# How a Nanobody's Contacts Shape Its Predicted Fit to a Bacterial Oxidoreductase

The target is a bacterial pyridine nucleotide-disulfide oxidoreductase, or possibly one domain of it. Enzymes of this family pass electrons between a nicotinamide cofactor and a pair of cysteines.

Target sequence: MIENIVPESALVNEKLKEELISFFHKLEEEIILKAVIDMEKEKGRELAGFLAVIATLNKKIHFEAYSEKERECVPELDATYLPVVGMYKDGKYAGVAFHGVPGGQEINSFVLAMYNLAGPGQEISCQTIKEIQKLKKTNIKICVSLSCHYCPKVVTACQRIAILNNEIEGEMLDASLYEELISKFKIERVPLMIINDQDVYAGSKTMEEIIEIIKNSEKNNETYTHCTK

The binder is a nanobody, a single antibody domain that makes most of its contacts through three loops, CDR1 to CDR3.

Starting nanobody sequence: DVQLQASGGGSVQAGGSLRLSCVASQNISNFFGVGWYRQVPGSQRERVALITIFNADFAGSVEGRFTISRDNAKNSIYLQMNNLKPEDSAVYYCRAETTRDYWGQGTQVTVSS

Here is the predicted structure of the unmutated complex.
Amino acid sequence: MIENIVPESALVNEKLKEELISFFHKLEEEIILKAVIDMEKEKGRELAGFLAVIATLNKKIHFEAYSEKERECVPELDATYLPVVGMYKDGKYAGVAFHGVPGGQEINSFVLAMYNLAGPGQEISCQTIKEIQKLKKTNIKICVSLSCHYCPKVVTACQRIAILNNEIEGEMLDASLYEELISKFKIERVPLMIINDQDVYAGSKTMEEIIEIIKNSEKNNETYTHCTK
Amino acid sequence: DVQLQASGGGSVQAGGSLRLSCVASQNISNFFGVGWYRQVPGSQRERVALITIFNADFAGSVEGRFTISRDNAKNSIYLQMNNLKPEDSAVYYCRAETTRDYWGQGTQVTVSS
Repeated sequence: MIENIVPESALVNEKLKEELISFFHKLEEEIILKAVIDMEKEKGRELAGFLAVIATLNKKIHFEAYSEKERECVPELDATYLPVVGMYKDGKYAGVAFHGVPGGQEINSFVLAMYNLAGPGQEISCQTIKEIQKLKKTNIKICVSLSCHYCPKVVTACQRIAILNNEIEGEMLDASLYEELISKFKIERVPLMIINDQDVYAGSKTMEEIIEIIKNSEKNNETYTHCTK
Repeated sequence: DVQLQASGGGSVQAGGSLRLSCVASQNISNFFGVGWYRQVPGSQRERVALITIFNADFAGSVEGRFTISRDNAKNSIYLQMNNLKPEDSAVYYCRAETTRDYWGQGTQVTVSS
């Protein structure tokens, strides 16, 4: 593990720090933020400092930083897109990950993910929970811009689904950092969901719309097993 | 299910002010976002203002003139509209973003020149 990370971040000024401390009082369970970080890269150092600050704001928040050489210690995290942080509760990966530094509008997504994982969580009907729990294994990458006002809604919805079903993974990716991803999926606008590294859905979505997209992906995937890819 | 009741619309001269209120039937403190949209006949609803936990966002046409706030104890959101212009005339809708989008009934704002 990387040790002695200085808890300093330009993203967390004193006003935001006070708001986060107040909000984190709502946390009820312990959470571990596990990151794969290259400290020789600026974005790696930025994420490390940010997470170290966040971990100082409440005793229930723990931070573990791993070098790229140590990526096998956190095999659940996709280290193709560094830096990355995932959320863990009770020793288990929650299917919640952030690639890049979740600043700007994405601070809302990051904080809400912790609240949904380790706090009371946002209100949700029992019927919606039952629908979520029936969903089959799905990976969702959500490409964002940190200035995008609609992006946190989609990130949060996908990650709430992942928290409620361990077969689902919701990964936020800062599109500005990963040129290969931009080229491969021709990312021209955000938010953009990529389902199982194949199907692309652009624009703002509600959780109910995302559930239907996942269901249709399962149905198409079953039918499409006769048609490849 | 979330029910939203919008109020505070009316008629005002250009340069005047109005304050819109929206009361939610449920606790809004943990909603992803709450905000205001507006619509003129023949057009789609456009976003006016959105407030999340840490951020507020405004349409460019209203930035600097409108403010948004919430009172979690009253399950209410407010849109303070200052320096109103005739082009601000519309039906204003409040919106709550939860697992789905919930909309209030609209309140008419009319700004005369």

Structures and changes in binding alike were computed with a structure prediction model; nothing was measured at the bench. Residues are numbered sequentially along each chain.

The target site was built mostly from helices, with some loop residues at its edge. In the starting model, CDR2 met a greasy patch of target Leu16, Leu20, Phe23, Val111 and Leu112, with Asn108 offering polar contacts. CDR1 lay near target Tyr115, Gln122 and Lys153, and CDR3 near target Lys153, Ile124, Met207 and Glu208.

## Phe32 to Met with Asp57 to Phe

In CDR1, binder Phe32 rested against target Leu112, Pro152 and Lys153. In CDR2, binder Asp57 hydrogen-bonded to target His149. This mutant replaced the first with a flexible, greasy chain and the second with an aromatic ring.

In silico, it performed about as well as the starting design, which stayed the reference. Met32 kept its predecessor's contacts and added target Thr156, while Phe57 lay against target Gln105 and His149. The lost hydrogen bond and the added contacts may have offset each other, but the pair was not separated.

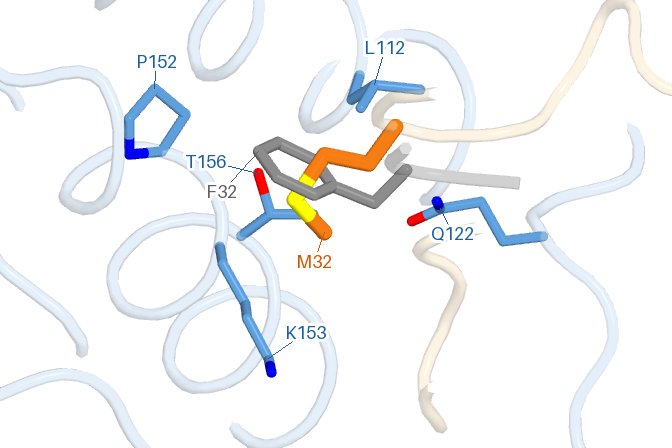
Binder Phe32 to Met beside target Leu112, Gln122, Pro152, Lys153 and Thr156, with the old side chain gray, the new one orange and the target's residues blue. Only one of the repeated predictions is pictured each time, with dashes for its possible hydrogen bonds; the text goes by what most predictions agree on, which may be fewer bonds.

## Glu97 to Arg

Binder Glu97, in CDR3, made only slight contact with target Lys153. The substitution turned a negative side chain into a positive one.

The mutant underperformed the best design so far in silico and was dropped. The model gave no dependable placement for Arg97. Repulsion between Arg97 and target Lys153, both positive, is the likely reason.

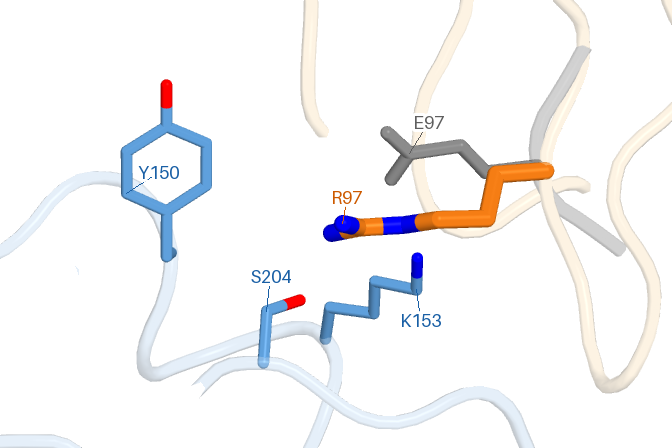
Binder Glu97 to Arg, laid onto the earlier design's pose, near target Tyr150, Lys153 and Ser204.

## Phe32 to Ile with Thr52 to Ile

Phe32 still touched target Leu112, Pro152 and Lys153, and binder Thr52, in CDR2, hydrogen-bonded to target Asn108. Both became isoleucine, which is greasy, branched and smaller than phenylalanine.

This double mutant also underperformed in silico, and the starting design remained the best so far. Neither new side chain was placed reliably. Isoleucine may fill less of the space that Phe32 occupied, but the two substitutions came together, so the fault cannot be assigned.

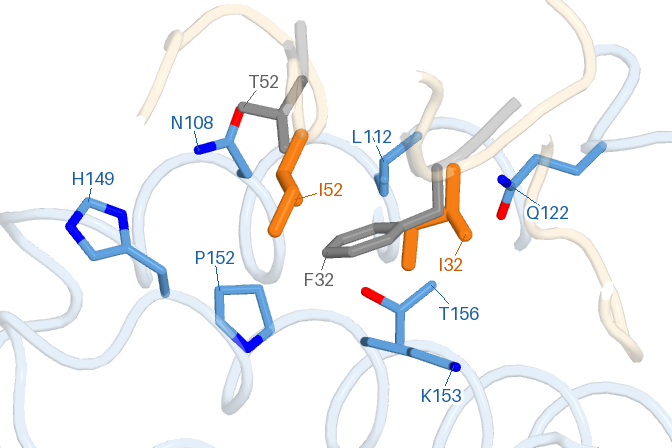
Binder Phe32 to Ile and Thr52 to Ile, laid onto the earlier design's pose, with target Asn108, Leu112, Gln122, His149, Pro152, Lys153 and Thr156.

## Phe54 to Ile

Binder Phe54, in CDR2, sat among target Leu16, Glu19, Leu20, Asn108 and Val111, and its backbone hydrogen-bonded to Asn108. The substitution swapped the ring for a smaller aliphatic side chain.

In silico, the mutant fell short of the best design so far and was not kept. Its contacts could not be modelled with confidence. A plausible reason is that isoleucine is too small to replace the ring's contacts.

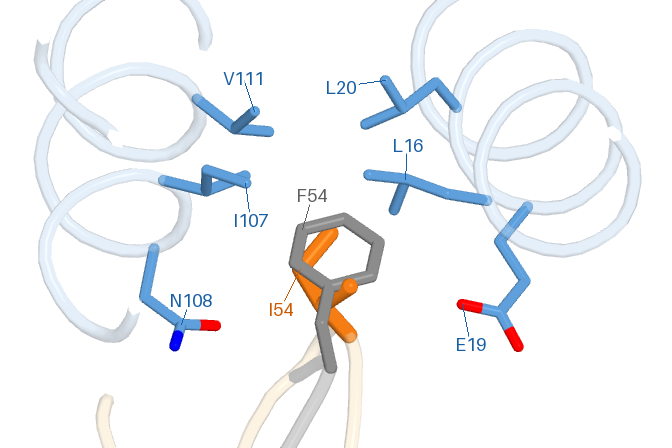
Binder Phe54 to Ile among target Leu16, Glu19, Leu20, Ile107, Asn108 and Val111.

## Arg100 to Gly

Binder Arg100, in CDR3, lay against target Glu208. Glycine has no side chain beyond a hydrogen.

The mutant underperformed, and Arg100 was retained. No trustworthy contacts emerged for Gly100. The loss of a positive side chain beside a negative target residue probably explains the drop.

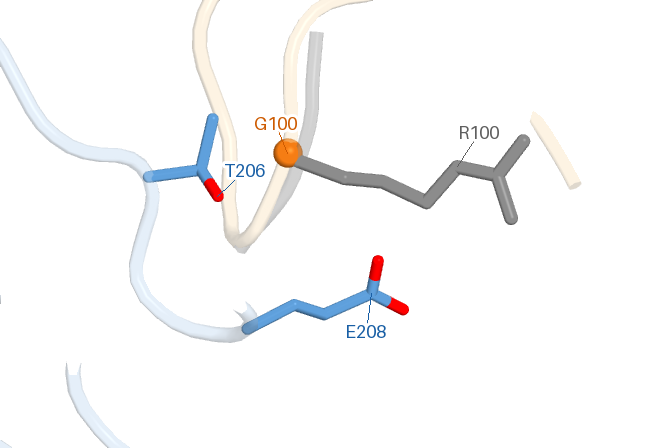
Binder Arg100 to Gly near target Thr206 and Glu208.

## Phe54 to Leu

Phe54 again started from its contacts with target Leu16, Glu19, Leu20, Asn108 and Val111. Leucine is also greasy, but branches differently from isoleucine and has no ring.

This mutant, too, was outperformed by the best design so far and went no further. Leu54 had no reliable modelled position. As with isoleucine, smaller size and the missing ring are the likely causes.

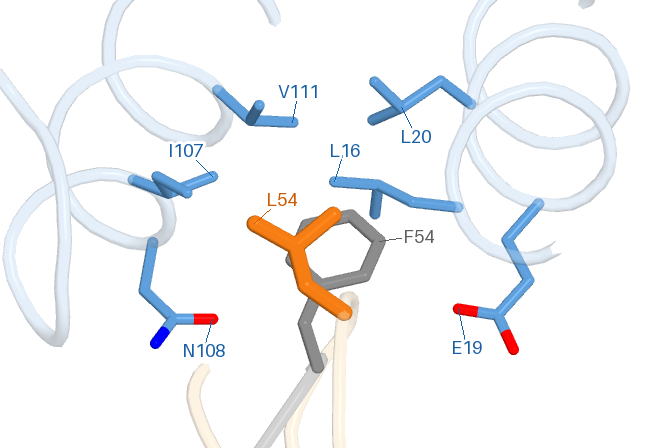
Binder Phe54 to Leu among target Leu16, Glu19, Leu20, Ile107, Asn108 and Val111.

## Ile53 to Leu

Binder Ile53, next door in CDR2, touched target Phe23 and Leu112, while its backbone hydrogen-bonded to target Asn108. Leucine has the same atoms in a different branching pattern.

The mutant outperformed the best design so far in silico and took its place. Leu53 still touched Phe23 and Leu112, but the backbone hydrogen bond was no longer seen. The contact list does not explain the gain; a better match of shape is only a possibility.

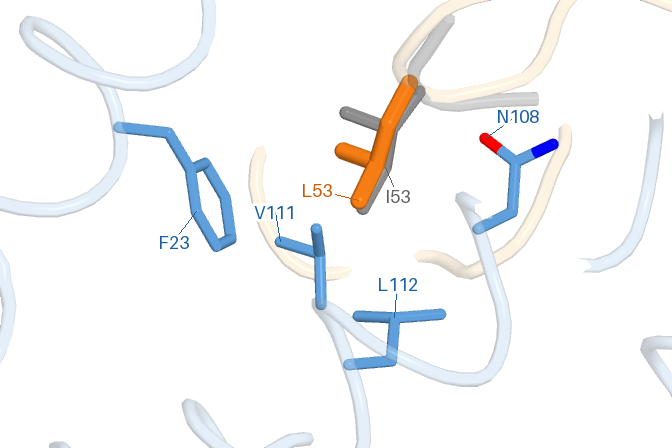
Binder Ile53 to Leu near target Phe23, Asn108, Val111 and Leu112.

## Leu53 to Arg

Binder Leu53 now lay against target Phe23 and Leu112. The substitution put a long, positively charged side chain there.

It underperformed by a wide margin in silico, so Leu53 stayed. The model could not settle the new contacts. Placing a charge against greasy target residues is the probable problem.

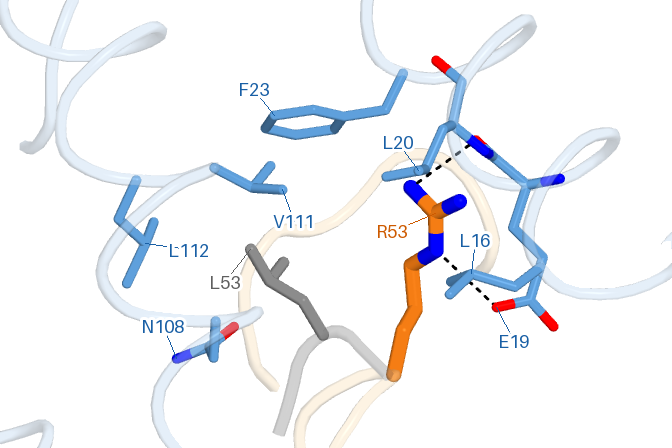
Binder Leu53 to Arg near target Leu16, Glu19, Leu20, Phe23, Asn108, Val111 and Leu112.

## Asn30 to Asp with Leu53 to Phe

Binder Asn30, in CDR1, touched and hydrogen-bonded to target Tyr115, while Leu53 kept its contacts with Phe23 and Leu112. One substitution added a negative charge, the other a bulky ring.

The double mutant was far behind the best design so far in silico and was rejected. Neither residue had a dependable pose. Phenylalanine may be too large for the space leucine filled, but this test could not tell its effect from that of Asp30.

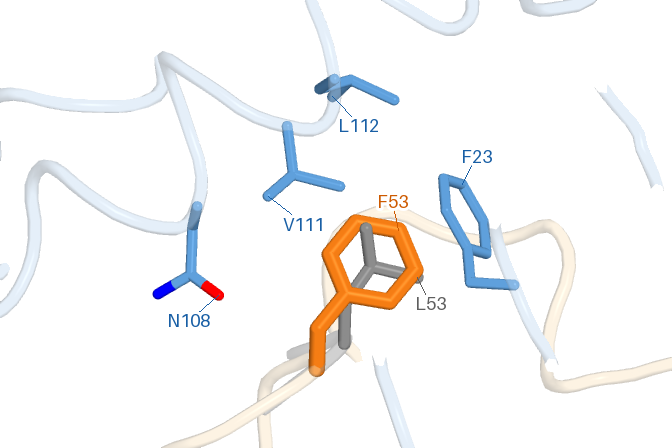
Binder Leu53 to Phe near target Phe23, Asn108, Val111 and Leu112.

## Thr99 to Glu

Binder Thr99, in CDR3, touched target Ile124 and Met207 and shared a backbone-to-backbone hydrogen bond with Met207. Glutamate is longer and negatively charged.

The mutant matched the best design so far without surpassing it, so Thr99 remained. Glu99 kept the earlier contacts, and its side chain gained a hydrogen bond to the backbone of target Ser125. It also came close to target Glu208, and repulsion between the two negative charges may have cancelled that gain.

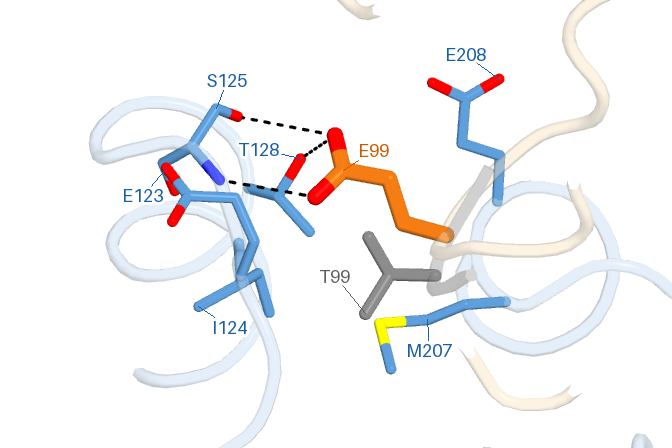
Binder Thr99 to Glu near target Glu123, Ile124, Ser125, Thr128, Met207 and Glu208.

## Ser29 to Leu

Binder Ser29, in CDR1, only grazed target Lys26. Leucine replaced this small polar residue with a larger, greasy one.

In silico, the mutant outperformed the best design so far and was carried forward. Leu29 rested against target Phe23 and Lys26, and its backbone hydrogen-bonded to target Gln122. The added greasy surface beside Phe23 probably helped.

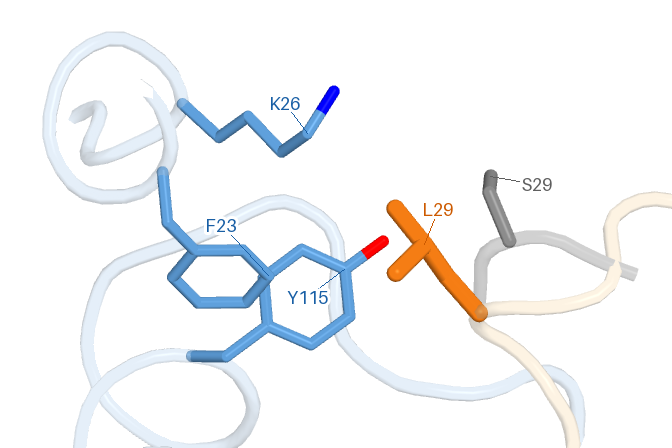
Binder Ser29 to Leu near target Phe23, Lys26 and Tyr115.

## Thr99 to Glu, with Leu29 in place

The same substitution was repeated in the new background, where Thr99 touched only target Met207.

Again the result was level with the best design so far, which stayed unchanged. Glu99 had only light contacts, spread over target Ile124, Ser125, Thr128, Thr206, Met207 and Glu208. With no firm new interaction, little change is unsurprising.

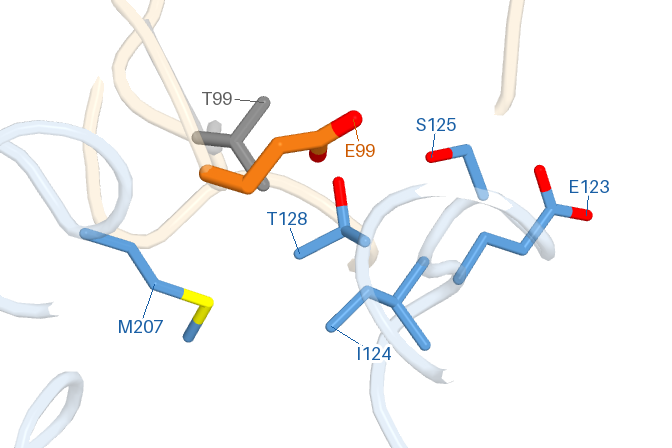
Binder Thr99 to Glu, with Leu29 present, near target Glu123, Ile124, Ser125, Thr128 and Met207.

## Asn30 to Asp with Glu97 to Asp

Asn30 now touched target Glu123, and its side chain hydrogen-bonded to that residue's backbone. Glu97 formed a salt bridge with target Lys153. Asp30 would add a negative charge; Asp97 would keep one on a shorter side chain.

This pair outperformed the best design so far in silico and replaced it. Asp30 preserved the hydrogen bond despite sitting near the like-charged Glu123, and Asp97 kept the salt bridge while also lying against Lys153. The closer contact with Lys153 may have helped, but the two effects were not isolated.

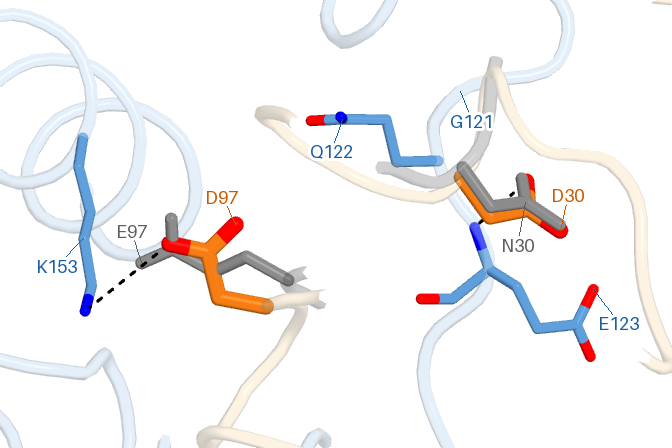
Binder Asn30 to Asp and Glu97 to Asp near target Gly121, Gln122, Glu123 and Lys153.

## Phe54 to Trp

Phe54 touched target Leu16, Glu19, Leu20, Ile107, Asn108 and Val111, with its backbone still hydrogen-bonded to Asn108. Tryptophan kept the aromatic character but was larger.

The mutant underperformed heavily in silico, and Phe54 stayed. Trp54 gained contact with target Phe23 and a hydrogen bond to Glu19, but lost Ile107 and its side-chain contact with Asn108. These changes alone do not account for so large a drop; excess bulk is a tentative reason.

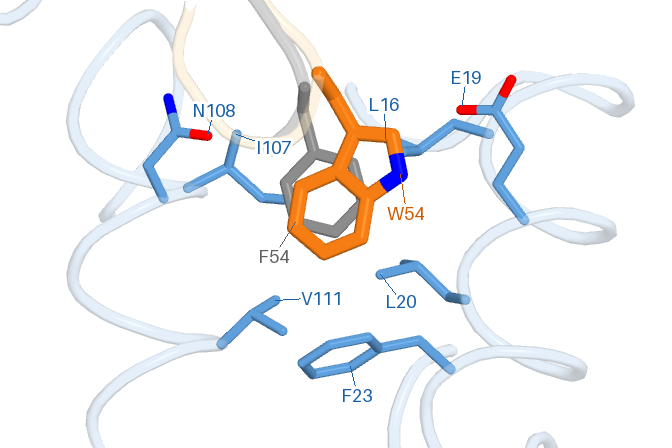
Binder Phe54 to Trp among target Leu16, Glu19, Leu20, Phe23, Ile107, Asn108 and Val111.

## Thr52 to Leu with Thr99 to Glu

Thr52 hydrogen-bonded to target Asn108. Thr99 touched Ile124 and Met207, with hydrogen bonds to Met207 and Glu208. The mutant placed a greasy side chain at the first position and a negative one at the second.

It outperformed the best design so far by a wide margin in silico and was adopted. Leu52 lay against target Asn108 and Pro152. Glu99 hydrogen-bonded to Ser125 and touched Ile124, Thr128 and Glu208. Greasy contact with Pro152 may have contributed, but Leu52 was never tested alone.

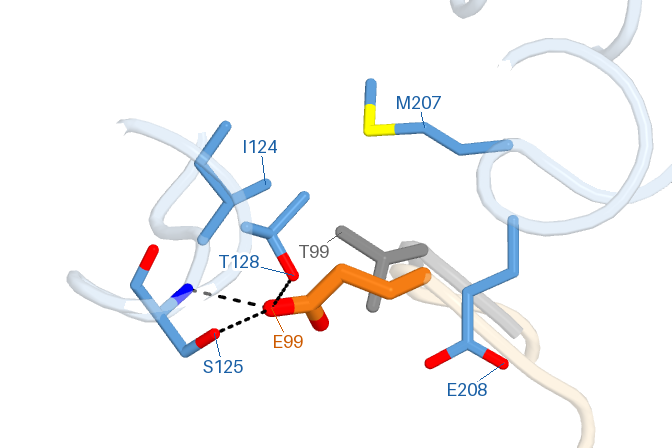
Binder Thr99 to Glu, from the double mutant, near target Ile124, Ser125, Thr128, Met207 and Glu208.

## The final design

This last mutant was the best overall, far ahead of the starting design in silico. It carried Leu29, Asp30, Leu52, Leu53, Asp97 and Glu99.

Final nanobody sequence: DVQLQASGGGSVQAGGSLRLSCVASQNILDFFGVGWYRQVPGSQRERVALILLFNADFAGSVEGRFTISRDNAKNSIYLQMNNLKPEDSAVYYCRADTERDYWGQGTQVTVSS

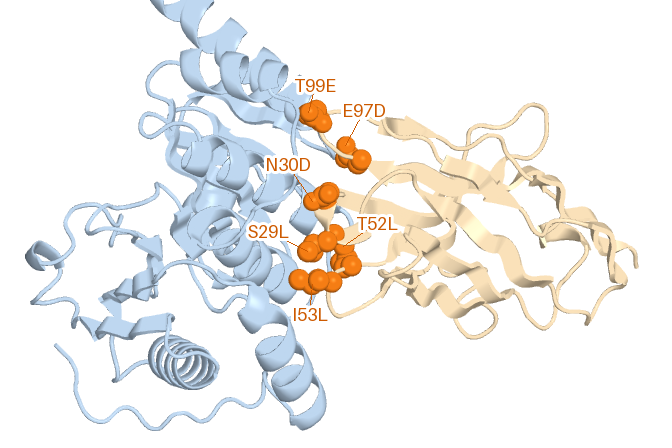
The whole final complex, with the target pale blue, the binder pale orange and the side chains that differ from the start shown as orange spheres.

## What this target wants from a binder

The predictions favor a greasy CDR2 centered on binder Phe54. Leucine, isoleucine and tryptophan all did worse there, so keep phenylalanine. At position 53, leucine beat isoleucine; avoid arginine, and treat phenylalanine with caution, since it was tested only alongside Asp30. Leucine at position 52 looks promising, though its success came with Glu99.

In CDR1, leucine at position 29 was favored on its own, reaching target Phe23. Keep Phe32 as the default: methionine was tolerated in a pair, while isoleucine appeared in a pair that did worse. Asp30 is acceptable in the final setting, but its own effect is unknown.

In CDR3, charge should complement the target. Position 97 favors an acid facing target Lys153, not arginine, although the choice of aspartate over glutamate was never isolated. Arg100 belongs beside target Glu208, and glycine there was unfavorable. Glu99 was neutral twice by itself and succeeded only with Leu52, so its value may depend on its surroundings.